Designing an antibody Fv against an Ig-like domain

This site on an Ig-like domain-containing protein poses a mixed chemical problem. Its strands and loops present backbone polar groups, nonpolar side chains and acidic residues close together. A binder must fit their shape while compensating for the water it strips away.

Target sequence: MVWVEEHTGDGGVASGGAWDKLPTILTVACEGGGDVQVTMQSQGTEVAAFSVGCPAGTAGTGSVAMEAGIVRPGSFTITVDASSQNVRWSLTVTQPE

Starting binder, an antibody Fv: VH: QVQLVQSGAEVKKPGASVKVSCKASGYTYKYYFMNWMRQAPGQGLEWMGWILSLDDLTTYADKFQGRVTFTLDTSISTAYMELSRLRSDDTAVYYCARQPNGYLNGPLAYWGQGTLVTVSS VL: DVVMTQSPLSLPVTLGQPASISCRSSQSVSSRKGNASLHWYLQKPGQSPQLLIYLASNRFSGVPDRFSGSGSGTDFTLKISRVEAEDVGVYYCMQNFFQPATFGQGTKLEIK

This is the structural model for those sequences.
């Protein structure tokens, strides 16, 4: 489970403790104009990729829900490639039962 | 093949509520966003929001915030849209639709047949 | 909200002739990587919308190859190379790059 409350510009996160028996939800919100490109790697394999439009005045949202087994056990990384240094974004990763 | 089957047409008075059901059947990707749209007579399509089949996470278009509620009963693969404090301009065909997979920004590949809700005094 | 503007709104076409429908968004719905969250639907008379083209240019399963989509950024086009009687209905473009998702006003294609 990962929570990035706010970051500006390019960024990323690495975390551990993923279970292969649970589904995984990756959600990104952003604002400030432009877009973000989001990718997730599980044990060196890209398991998700999407883009999110980032409105200037409100938050945009992108999300992917992945079936159990797609994210392998252990660590994963998420990369956020922002269109400019002014893009603000937040990110969550959850594995709900 | 994936099918979305909606509940039947309804006639309501102003001030009432309506609850439309959308039952999924056939092979599907298990984790998806069920979207709700409406179409007033002779008008275009309007997006109302979505619910995630996995976690009951919801988003409502601002226009409907406070009047609409999406729910899901996973045991019978059925999504619900409830719209309260109905007005005559809520008269429309209401559609459920979903993406083919778990990506929120994907296309609406599967559509229900639509449910006519008529609000008249 | 992103406004999707379709042109023309009414499109009478002779059977067997080509047709072209334009969709313009008020903001770019393409990412820097070229992925556009822009989709085209056909609503035949008395039916629900059905998906034709997704991500600007990909035909959905079962859609005839006379349908094609193109464009990026703010300008998108749906083309029908030879219109058939079954193509009658209202065509909608839709973006879901930004929330709320928004549709164009629709283009009614008719056989003249």
């Amino acid at each position: 489970m990962v929570w990035v409350e706010e970051h500006t510009g390019d960024g990323g996160v690495a975390s551990g403790g993923a279970w292969d028996k649970l589904p995984t939800i990756l959600t990104v919100a952003c604002e400030g104009g432009g877009d973000v490109q989001v990718t997730m790697q599980s044990q060196g394999t890209e398991v998700a990729a999407f883009s999110v439009g980032c409105p200037a005045g409100t938050a945009g949202t992108g999300s992917v829900a992945m079936e159990a087994g797609i994210v392998r056990p252990g660590s994963f990384t998420i990369t956020v490639d922002a269109s400019s240094q002014n893009v603000r974004w937040s990110l969550t990763v959850t594995q709900p039962e | 093949q994936v099918q979305l089957v909606q509940s039947g047409a309804e006639v309501k008075k102003p001030g009432a509520s309506v609850k439309v059901s959308c039952k999924a059947s056939g092979y599907t990707y298990k984790y998806y966003f069920m979207n709700w749209m409406r179409q007033a007579p002779g008008q275009g399509l309007e997006w109302m929001g979505w619910i995630l089949s996995l976690d009951d996470l919801t988003t409502y278009a601002d226009k409907f915030q406070g009047r609409v509620t999406f729910t899901l009963d996973t045991s019978i693969s059925t999504a619900y849209m409830e719209l309260s404090r109905l007005r005559s301009d809520d008269t429309a065909v209401y559609y459920c639709a979903r993406q083919p997979n778990g990506y929120l920004n994907g296309p609406l590949a599967y559509w229900g047949q639509g449910t006519l809700v008529t609000v008249s005094s | 909200d992103v406004v999707m503007t379709q042109s023309p709104l009414s499109l009478p076409v002779t059977l067997g002739q080509p047709a072209s429908i334009s969709c313009r968004s008020s903001q770019s719905v393409s990412s820097r990587k070229g992925n556009a969250s822009l989709h085209w639907y056909l609503q035949k008379p008395g039916q629900s919308p059905q998906l034709l083209i997704y991500l600007a240019s990909n035909r959905f399963s079962g859609v005839p190859d006379r349908f094609s989509g193109s464009g990026s950024g703010t300008d998108f086009t749906l083309k029908i190379s030879r219109v058939e009687a079954e193509d009658v209905g209202v065509y909608y473009c839709m973006q879901n790059f930004f929330q709320p998702a928004t549709f164009g006003q629709g283009t009614k294609l008719e056989i003249k």

Binder residues carry H: for the heavy chain or L: for the light chain, and target residues have no prefix. Numbering is sequential along each chain, not by an antibody scheme. All structures and binding effects here are computed and would need confirming by experiment. Each mutant is compared with the template, the best design up to that point.

1. How does H:Y31→P + H:Y103→N rate as a change to binding? Prediction: Harmful, most likely. In the template, H:Y31 in CDR-H1 rests against P23 and E67, while H:Y103 in CDR-H3 hydrogen-bonds to the A49 backbone and lies against F50 and V64. The mutant cannot be placed reliably on the target, and with both aromatic rings removed at once, neither substitution can be blamed alone.

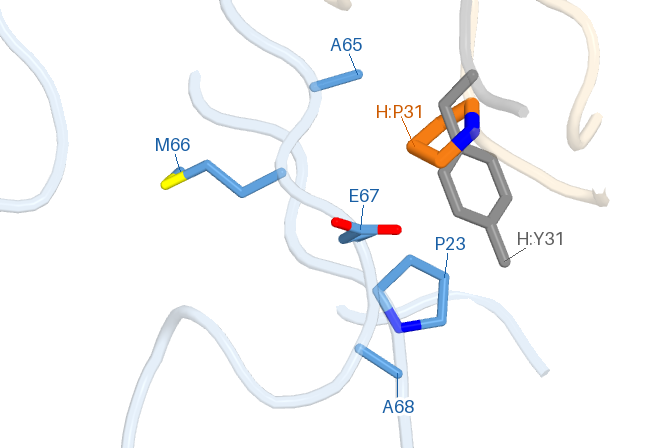
H:Y31→P near P23 and E67, with the old side chain gray, the new one orange and target residues blue. In every panel, a dashed line is a polar contact in that particular model; the description keeps to bonds found in a majority of the models.

2. Does H:Y103→H cost us anything in binding? Prediction: Yes, it costs binding. Histidine keeps a ring but is shorter and more polar than tyrosine. It probably cannot both cover F50 and V64 and reach the A49 backbone, though the mutant has no dependable structure to check this against.

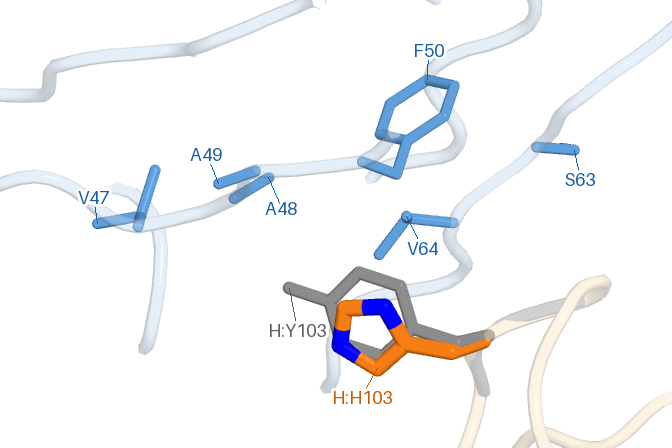
H:Y103→H beside A49, F50 and V64.

3. Does H:Y31→E hurt binding? Prediction: Yes, it hurts. The ring that meets P23 and E67 gives way to a carboxylate. The new contacts are uncertain, but repulsion from the acidic E67 is a plausible cause.

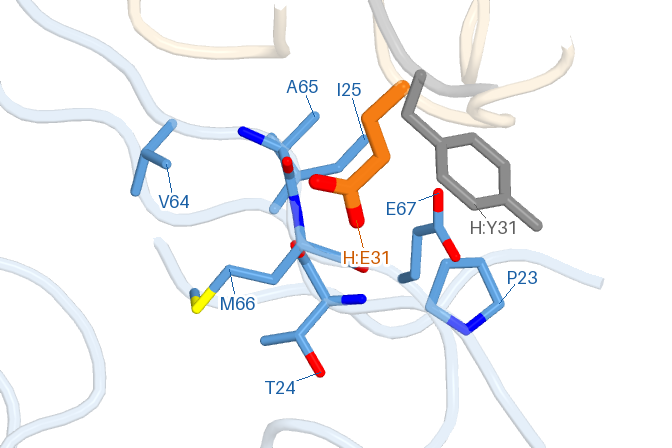
H:Y31→E, overlaid on the template's pose, near P23, A65 and E67.

4. In the model, does H:Y31→A tighten or loosen the complex? Prediction: It tightens the complex greatly. Alanine gives up P23, keeps E67 and settles against the strand residues A65 and M66. Its small methyl group may let CDR-H1 sit closer to that strand. The gain comes despite losses elsewhere: H:L54 leaves P96, L:F98 leaves C54, and L:F97 loses its backbone hydrogen bond with G53. This mutant becomes the template.

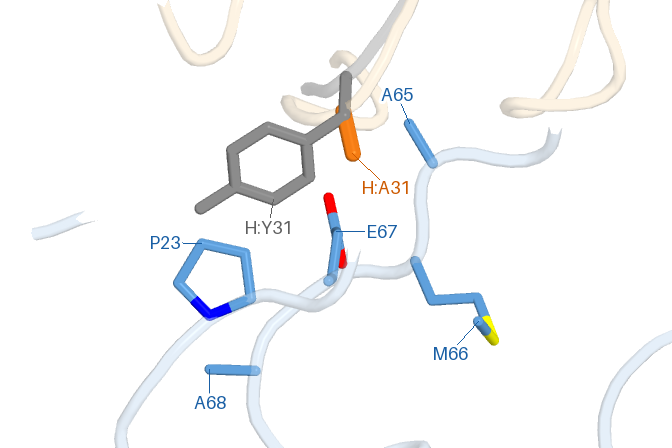
H:Y31→A beside P23, A65, M66 and E67.

5. How does L:Q99→Y rate for binding? Prediction: Very harmful, most likely. L:Q99 in CDR-L3 only grazes T61, and the mutant's position on the target is unclear. So faint a contact does not explain the loss, although a bulky ring may lack room here.

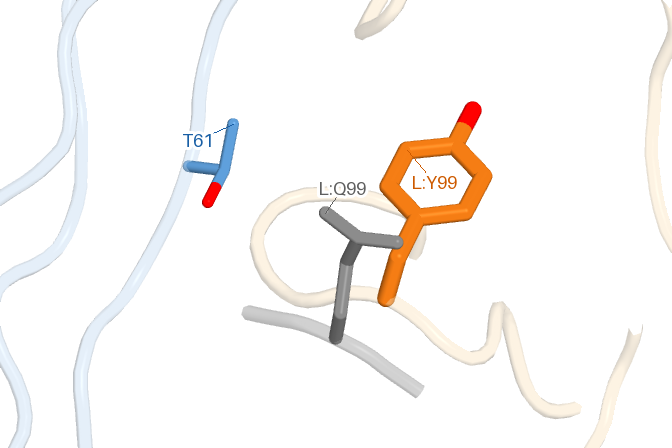
L:Q99→Y next to T61.

6. Does H:L52→F cost us any binding? Prediction: Yes, a great deal. H:L52 in CDR-H2 makes a nonpolar contact with I25. Phenylalanine is also nonpolar, yet the mutant yields no reliable complex, suggesting that its larger, flat ring is the poorer shape for this spot.

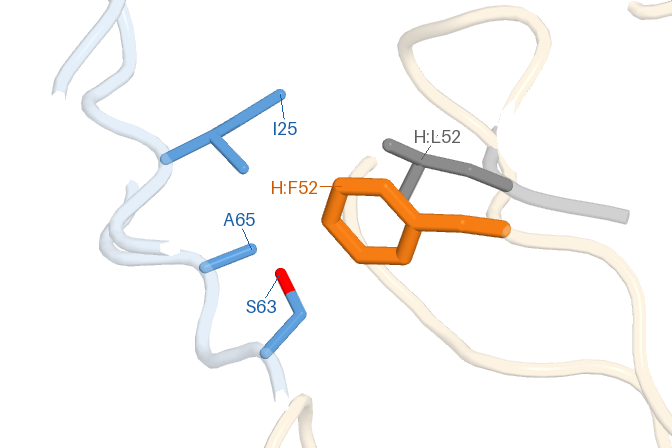
H:L52→F near I25, S63 and A65.

7. Does H:G102→N + L:R32→S hurt binding? Prediction: Yes, severely. H:G102 pairs backbone to backbone with A65. L:R32 in CDR-L1 forms salt bridges with D35 and D81, hydrogen-bonds to the D81 backbone and leans on S83. Serine lacks that reach and charge, while asparagine adds bulk where glycine has none. The mutant's contacts are unresolved, and either substitution could be responsible.

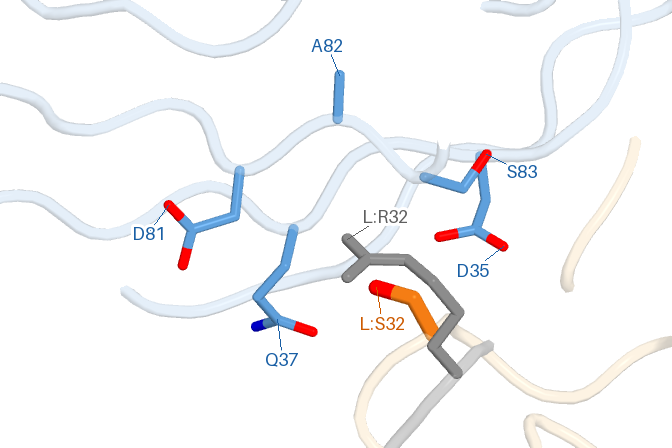
L:R32→S near D35, D81 and S83.

8. In the model, does L:S31→G tighten or loosen the complex? Prediction: It tightens the complex. Serine only brushes D35, Q37 and S51, and glycine stays in faint contact with D35 and S51. The neighbouring L:R32, however, now presses against D35, so glycine's flexibility may help the loop seat that residue. This mutant becomes the template.

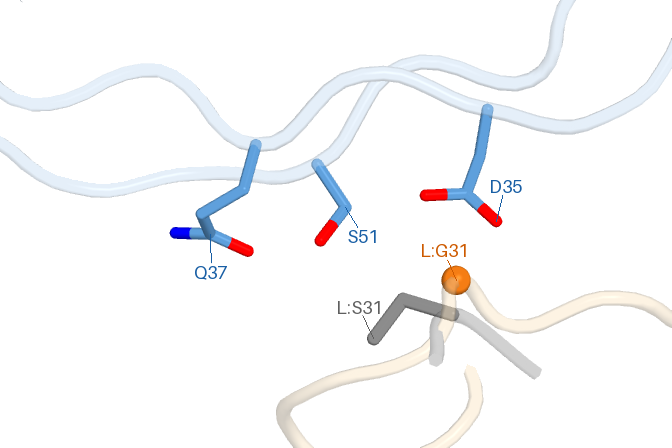
L:S31→G beside D35, Q37 and S51.

9. How does H:A31→Y + L:Q99→S rate as a change to binding? Prediction: Very harmful, most likely. The pair replaces the alanine lying against A65, M66 and E67 and shortens the glutamine near T61. No trustworthy arrangement emerges. Mutant 4 makes the returning tyrosine a likely contributor, but the serine's share is unknown.

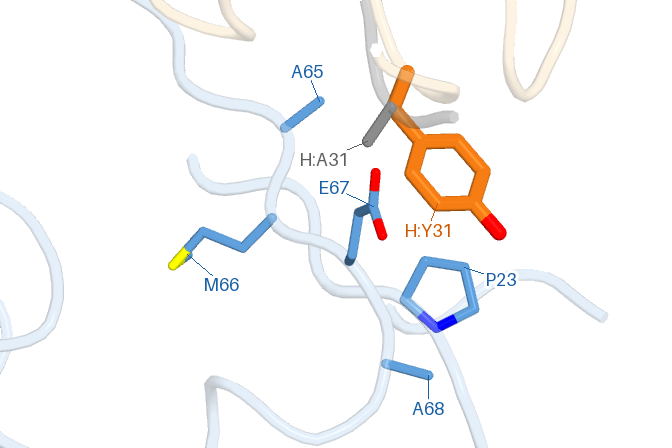
H:A31→Y near P23, A65, M66 and E67.

10. Does L:R32→K cost us anything in binding? Prediction: Yes, binding weakens. Lysine retains the backbone hydrogen bond to D35 and the contact with S83, but loses the salt bridges to D35 and D81 and the bond to the D81 backbone. Both side chains are positive, so the geometry of the hydrogen-bonding groups seems to matter more than charge alone.

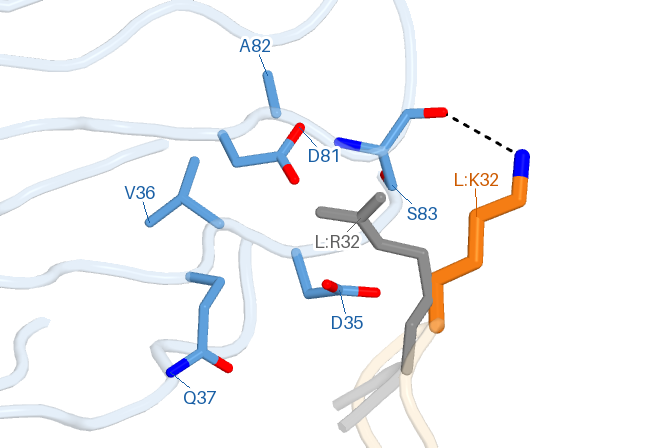
L:R32→K among D35, D81 and S83.

11. Does H:A31→I hurt binding? Prediction: Yes, it hurts. Isoleucine keeps A65 and E67 but trades M66 for P23. Nearby, H:Y29 loses its hydrogen bond to the E67 backbone, and H:L54 comes away from I25. The branched side chain may prop the heavy-chain loops off the surface.

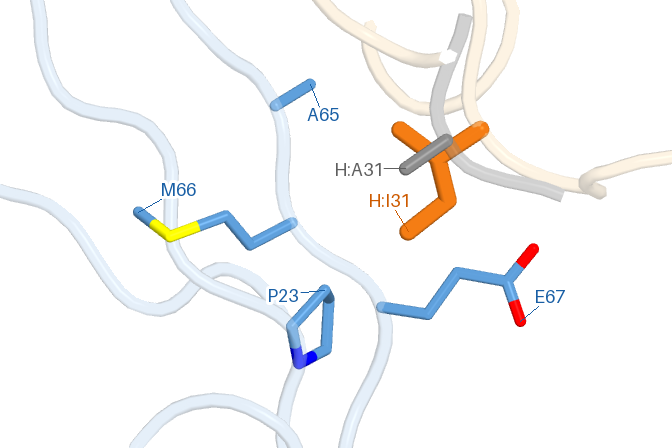
H:A31→I beside P23, A65, M66 and E67.

12. In the model, does L:K33→F tighten or loosen the complex? Prediction: It loosens the complex greatly. In the template, L:K33 lies along Q37 and makes a backbone hydrogen bond to S51. Where phenylalanine sits is uncertain, but a rigid nonpolar ring probably suits the polar surroundings of Q37 and D81 less well than a flexible, positive lysine.

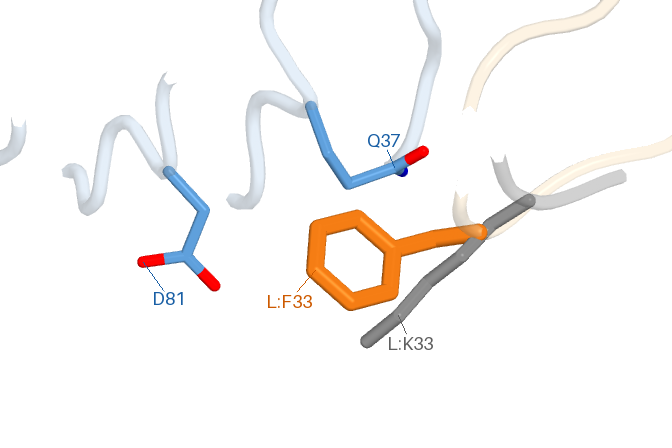
L:K33→F near Q37 and D81.

13. How does L:R32→H rate for binding? Prediction: Beneficial, most likely. Histidine replaces the salt bridges to D35 and D81 with hydrogen bonds and keeps the backbone bond to D35. Its packing extends beyond D35 and S83 to V36, D81 and A82. The compact polar ring appears to fit closely while still satisfying the acidic groups, which lysine does not. This mutant becomes the template.

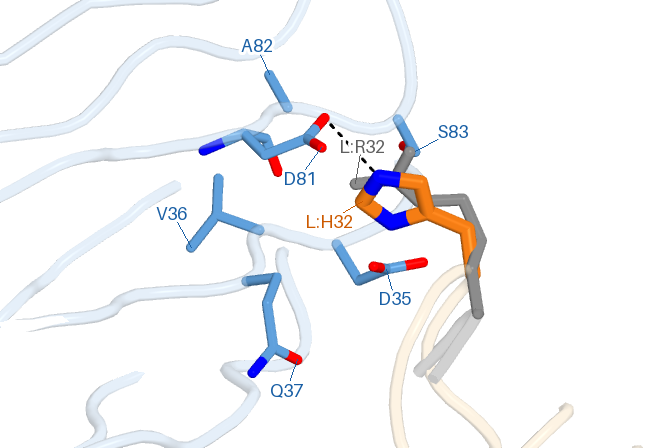
L:R32→H among D35, V36, D81, A82 and S83.

14. Does H:Y103→W cost us any binding? Prediction: Yes, a large amount. Tryptophan still covers F50 and V64, but the hydrogen bond to the A49 backbone disappears, as does the one from H:N105 to the S51 backbone. Together with mutant 2, this suggests that the site favors tyrosine's particular combination of ring size and hydroxyl.

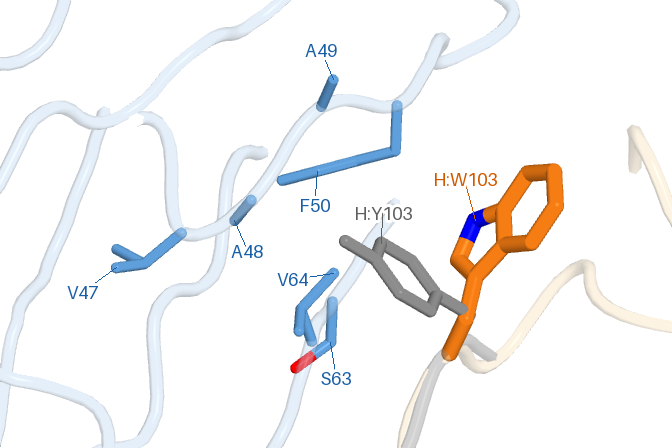
H:Y103→W beside A49, F50 and V64.

15. Does H:G102→N hurt binding? Prediction: Yes, severely. Here the substitution from mutant 7 stands alone, and again no dependable complex results. Glycine's backbone hydrogen bond with A65 may require a close approach or a loop shape that asparagine disfavors.

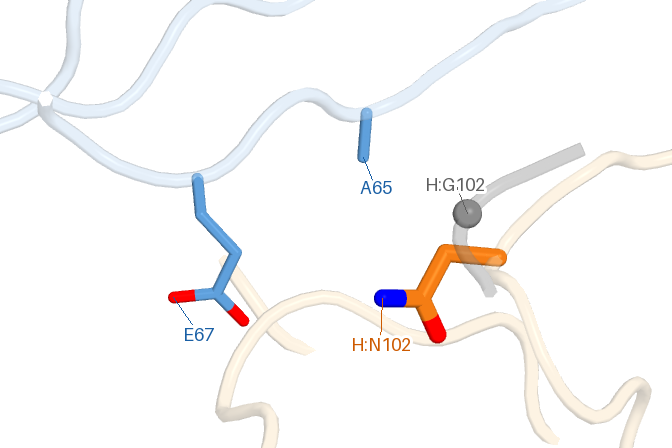
H:G102→N near A65 and E67.

16. In the model, does H:K30→R + H:L54→I tighten or loosen the complex? Prediction: It tightens the complex. H:R30 keeps the backbone hydrogen bond to E67, and H:I54 keeps the nonpolar contacts with P23 and I25. The new contact is between H:D55 and I25, perhaps reflecting a small shift in CDR-H2. Neither substitution can be credited separately. This mutant becomes the template.

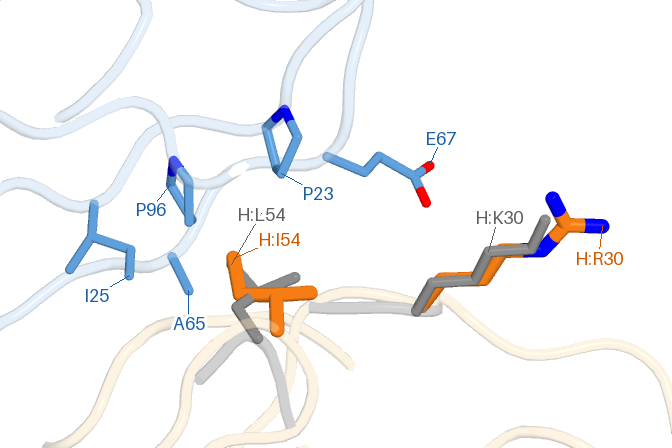
H:K30→R + H:L54→I near P23, I25, E67 and P96.

17. How does H:F33→Q + L:S30→R rate as a change to binding? Prediction: Very harmful, most likely. H:F33 only skims S63 and A65, and L:S30 hardly reaches D35. These contacts do not account for the loss, and the mutant cannot be positioned with confidence. The phenylalanine might support neighbouring loops, but neither substitution is tested alone.

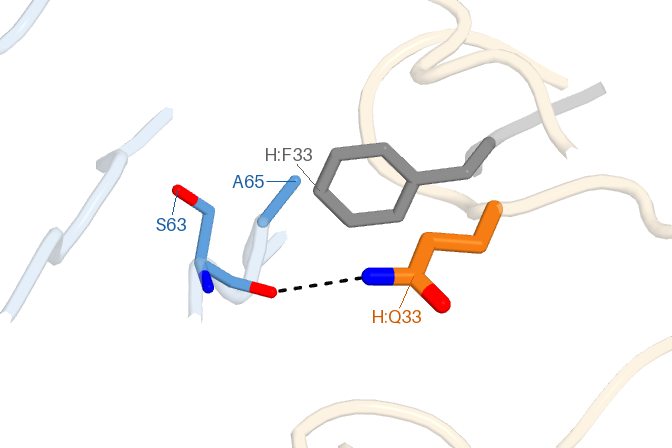
H:F33→Q beside S63 and A65.

18. Does H:Y29→F + H:A31→Y cost us anything in binding? Prediction: Yes, a great deal. H:Y29 hydrogen-bonds to the E67 backbone and rests on E67 and I70, whereas phenylalanine holds no lasting contact. H:Y31 trades A65 and M66 for P23, and H:R30 loses its backbone bond to E67. A new contact between L:F97 and D35 does not compensate. The missing hydroxyl and the added bulk may both unseat CDR-H1.

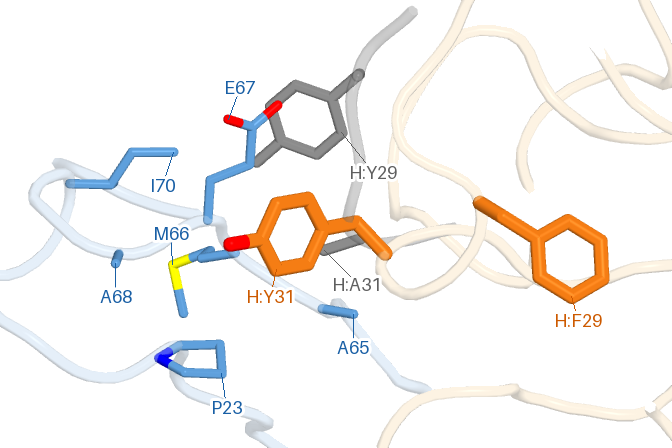
H:Y29→F + H:A31→Y near P23, A65, M66, E67 and I70.

The best design overall is mutant 16, which carries H:K30→R + H:Y31→A + H:L54→I + L:S31→G + L:R32→H. It is predicted to bind far better than the starting Fv, and its interface is modelled with confidence.

Final sequence: VH: QVQLVQSGAEVKKPGASVKVSCKASGYTYRAYFMNWMRQAPGQGLEWMGWILSIDDLTTYADKFQGRVTFTLDTSISTAYMELSRLRSDDTAVYYCARQPNGYLNGPLAYWGQGTLVTVSS VL: DVVMTQSPLSLPVTLGQPASISCRSSQSVSGHKGNASLHWYLQKPGQSPQLLIYLASNRFSGVPDRFSGSGSGTDFTLKISRVEAEDVGVYYCMQNFFQPATFGQGTKLEIK

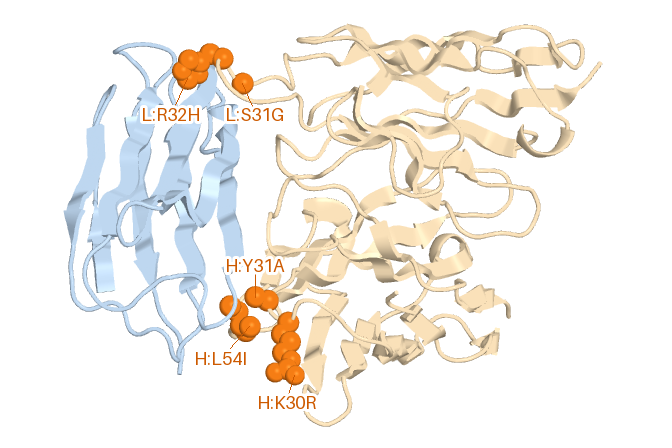
The whole final complex, with the target pale blue, the binder pale orange and side chains that differ from the start as orange spheres.

On the heavy chain, the predictions favor a CDR-H3 that hydrogen-bonds to the target's strand backbone: H:G102 to A65, H:Y103 to A49, H:L104 to S63 and H:N105 to S51. Glycine at H:102 and tyrosine at H:103 outperform their tested replacements. In CDR-H1, they favor a small alanine at H:31 against A65 and M66, with H:Y29 and H:R30 holding E67. In CDR-H2, the aliphatic H:L52 and H:I54 cover the nonpolar patch around I25.

On the light chain, they favor a compact hydrogen-bonding histidine at L:32 beside D35 and D81, flanked by glycine at L:31 and lysine at L:33, which forms a salt bridge with D81 in the final model. L:F97 and L:F98 lie around G53, though neither is varied here.

The predictions disfavor bulk or negative charge at H:31, aromatic rings at H:52, L:33 and L:99, and asparagine at H:102. They also caution against assuming that a similar residue will serve: lysine at L:32 and tryptophan at H:103 keep the chemical class but lose specific polar contacts.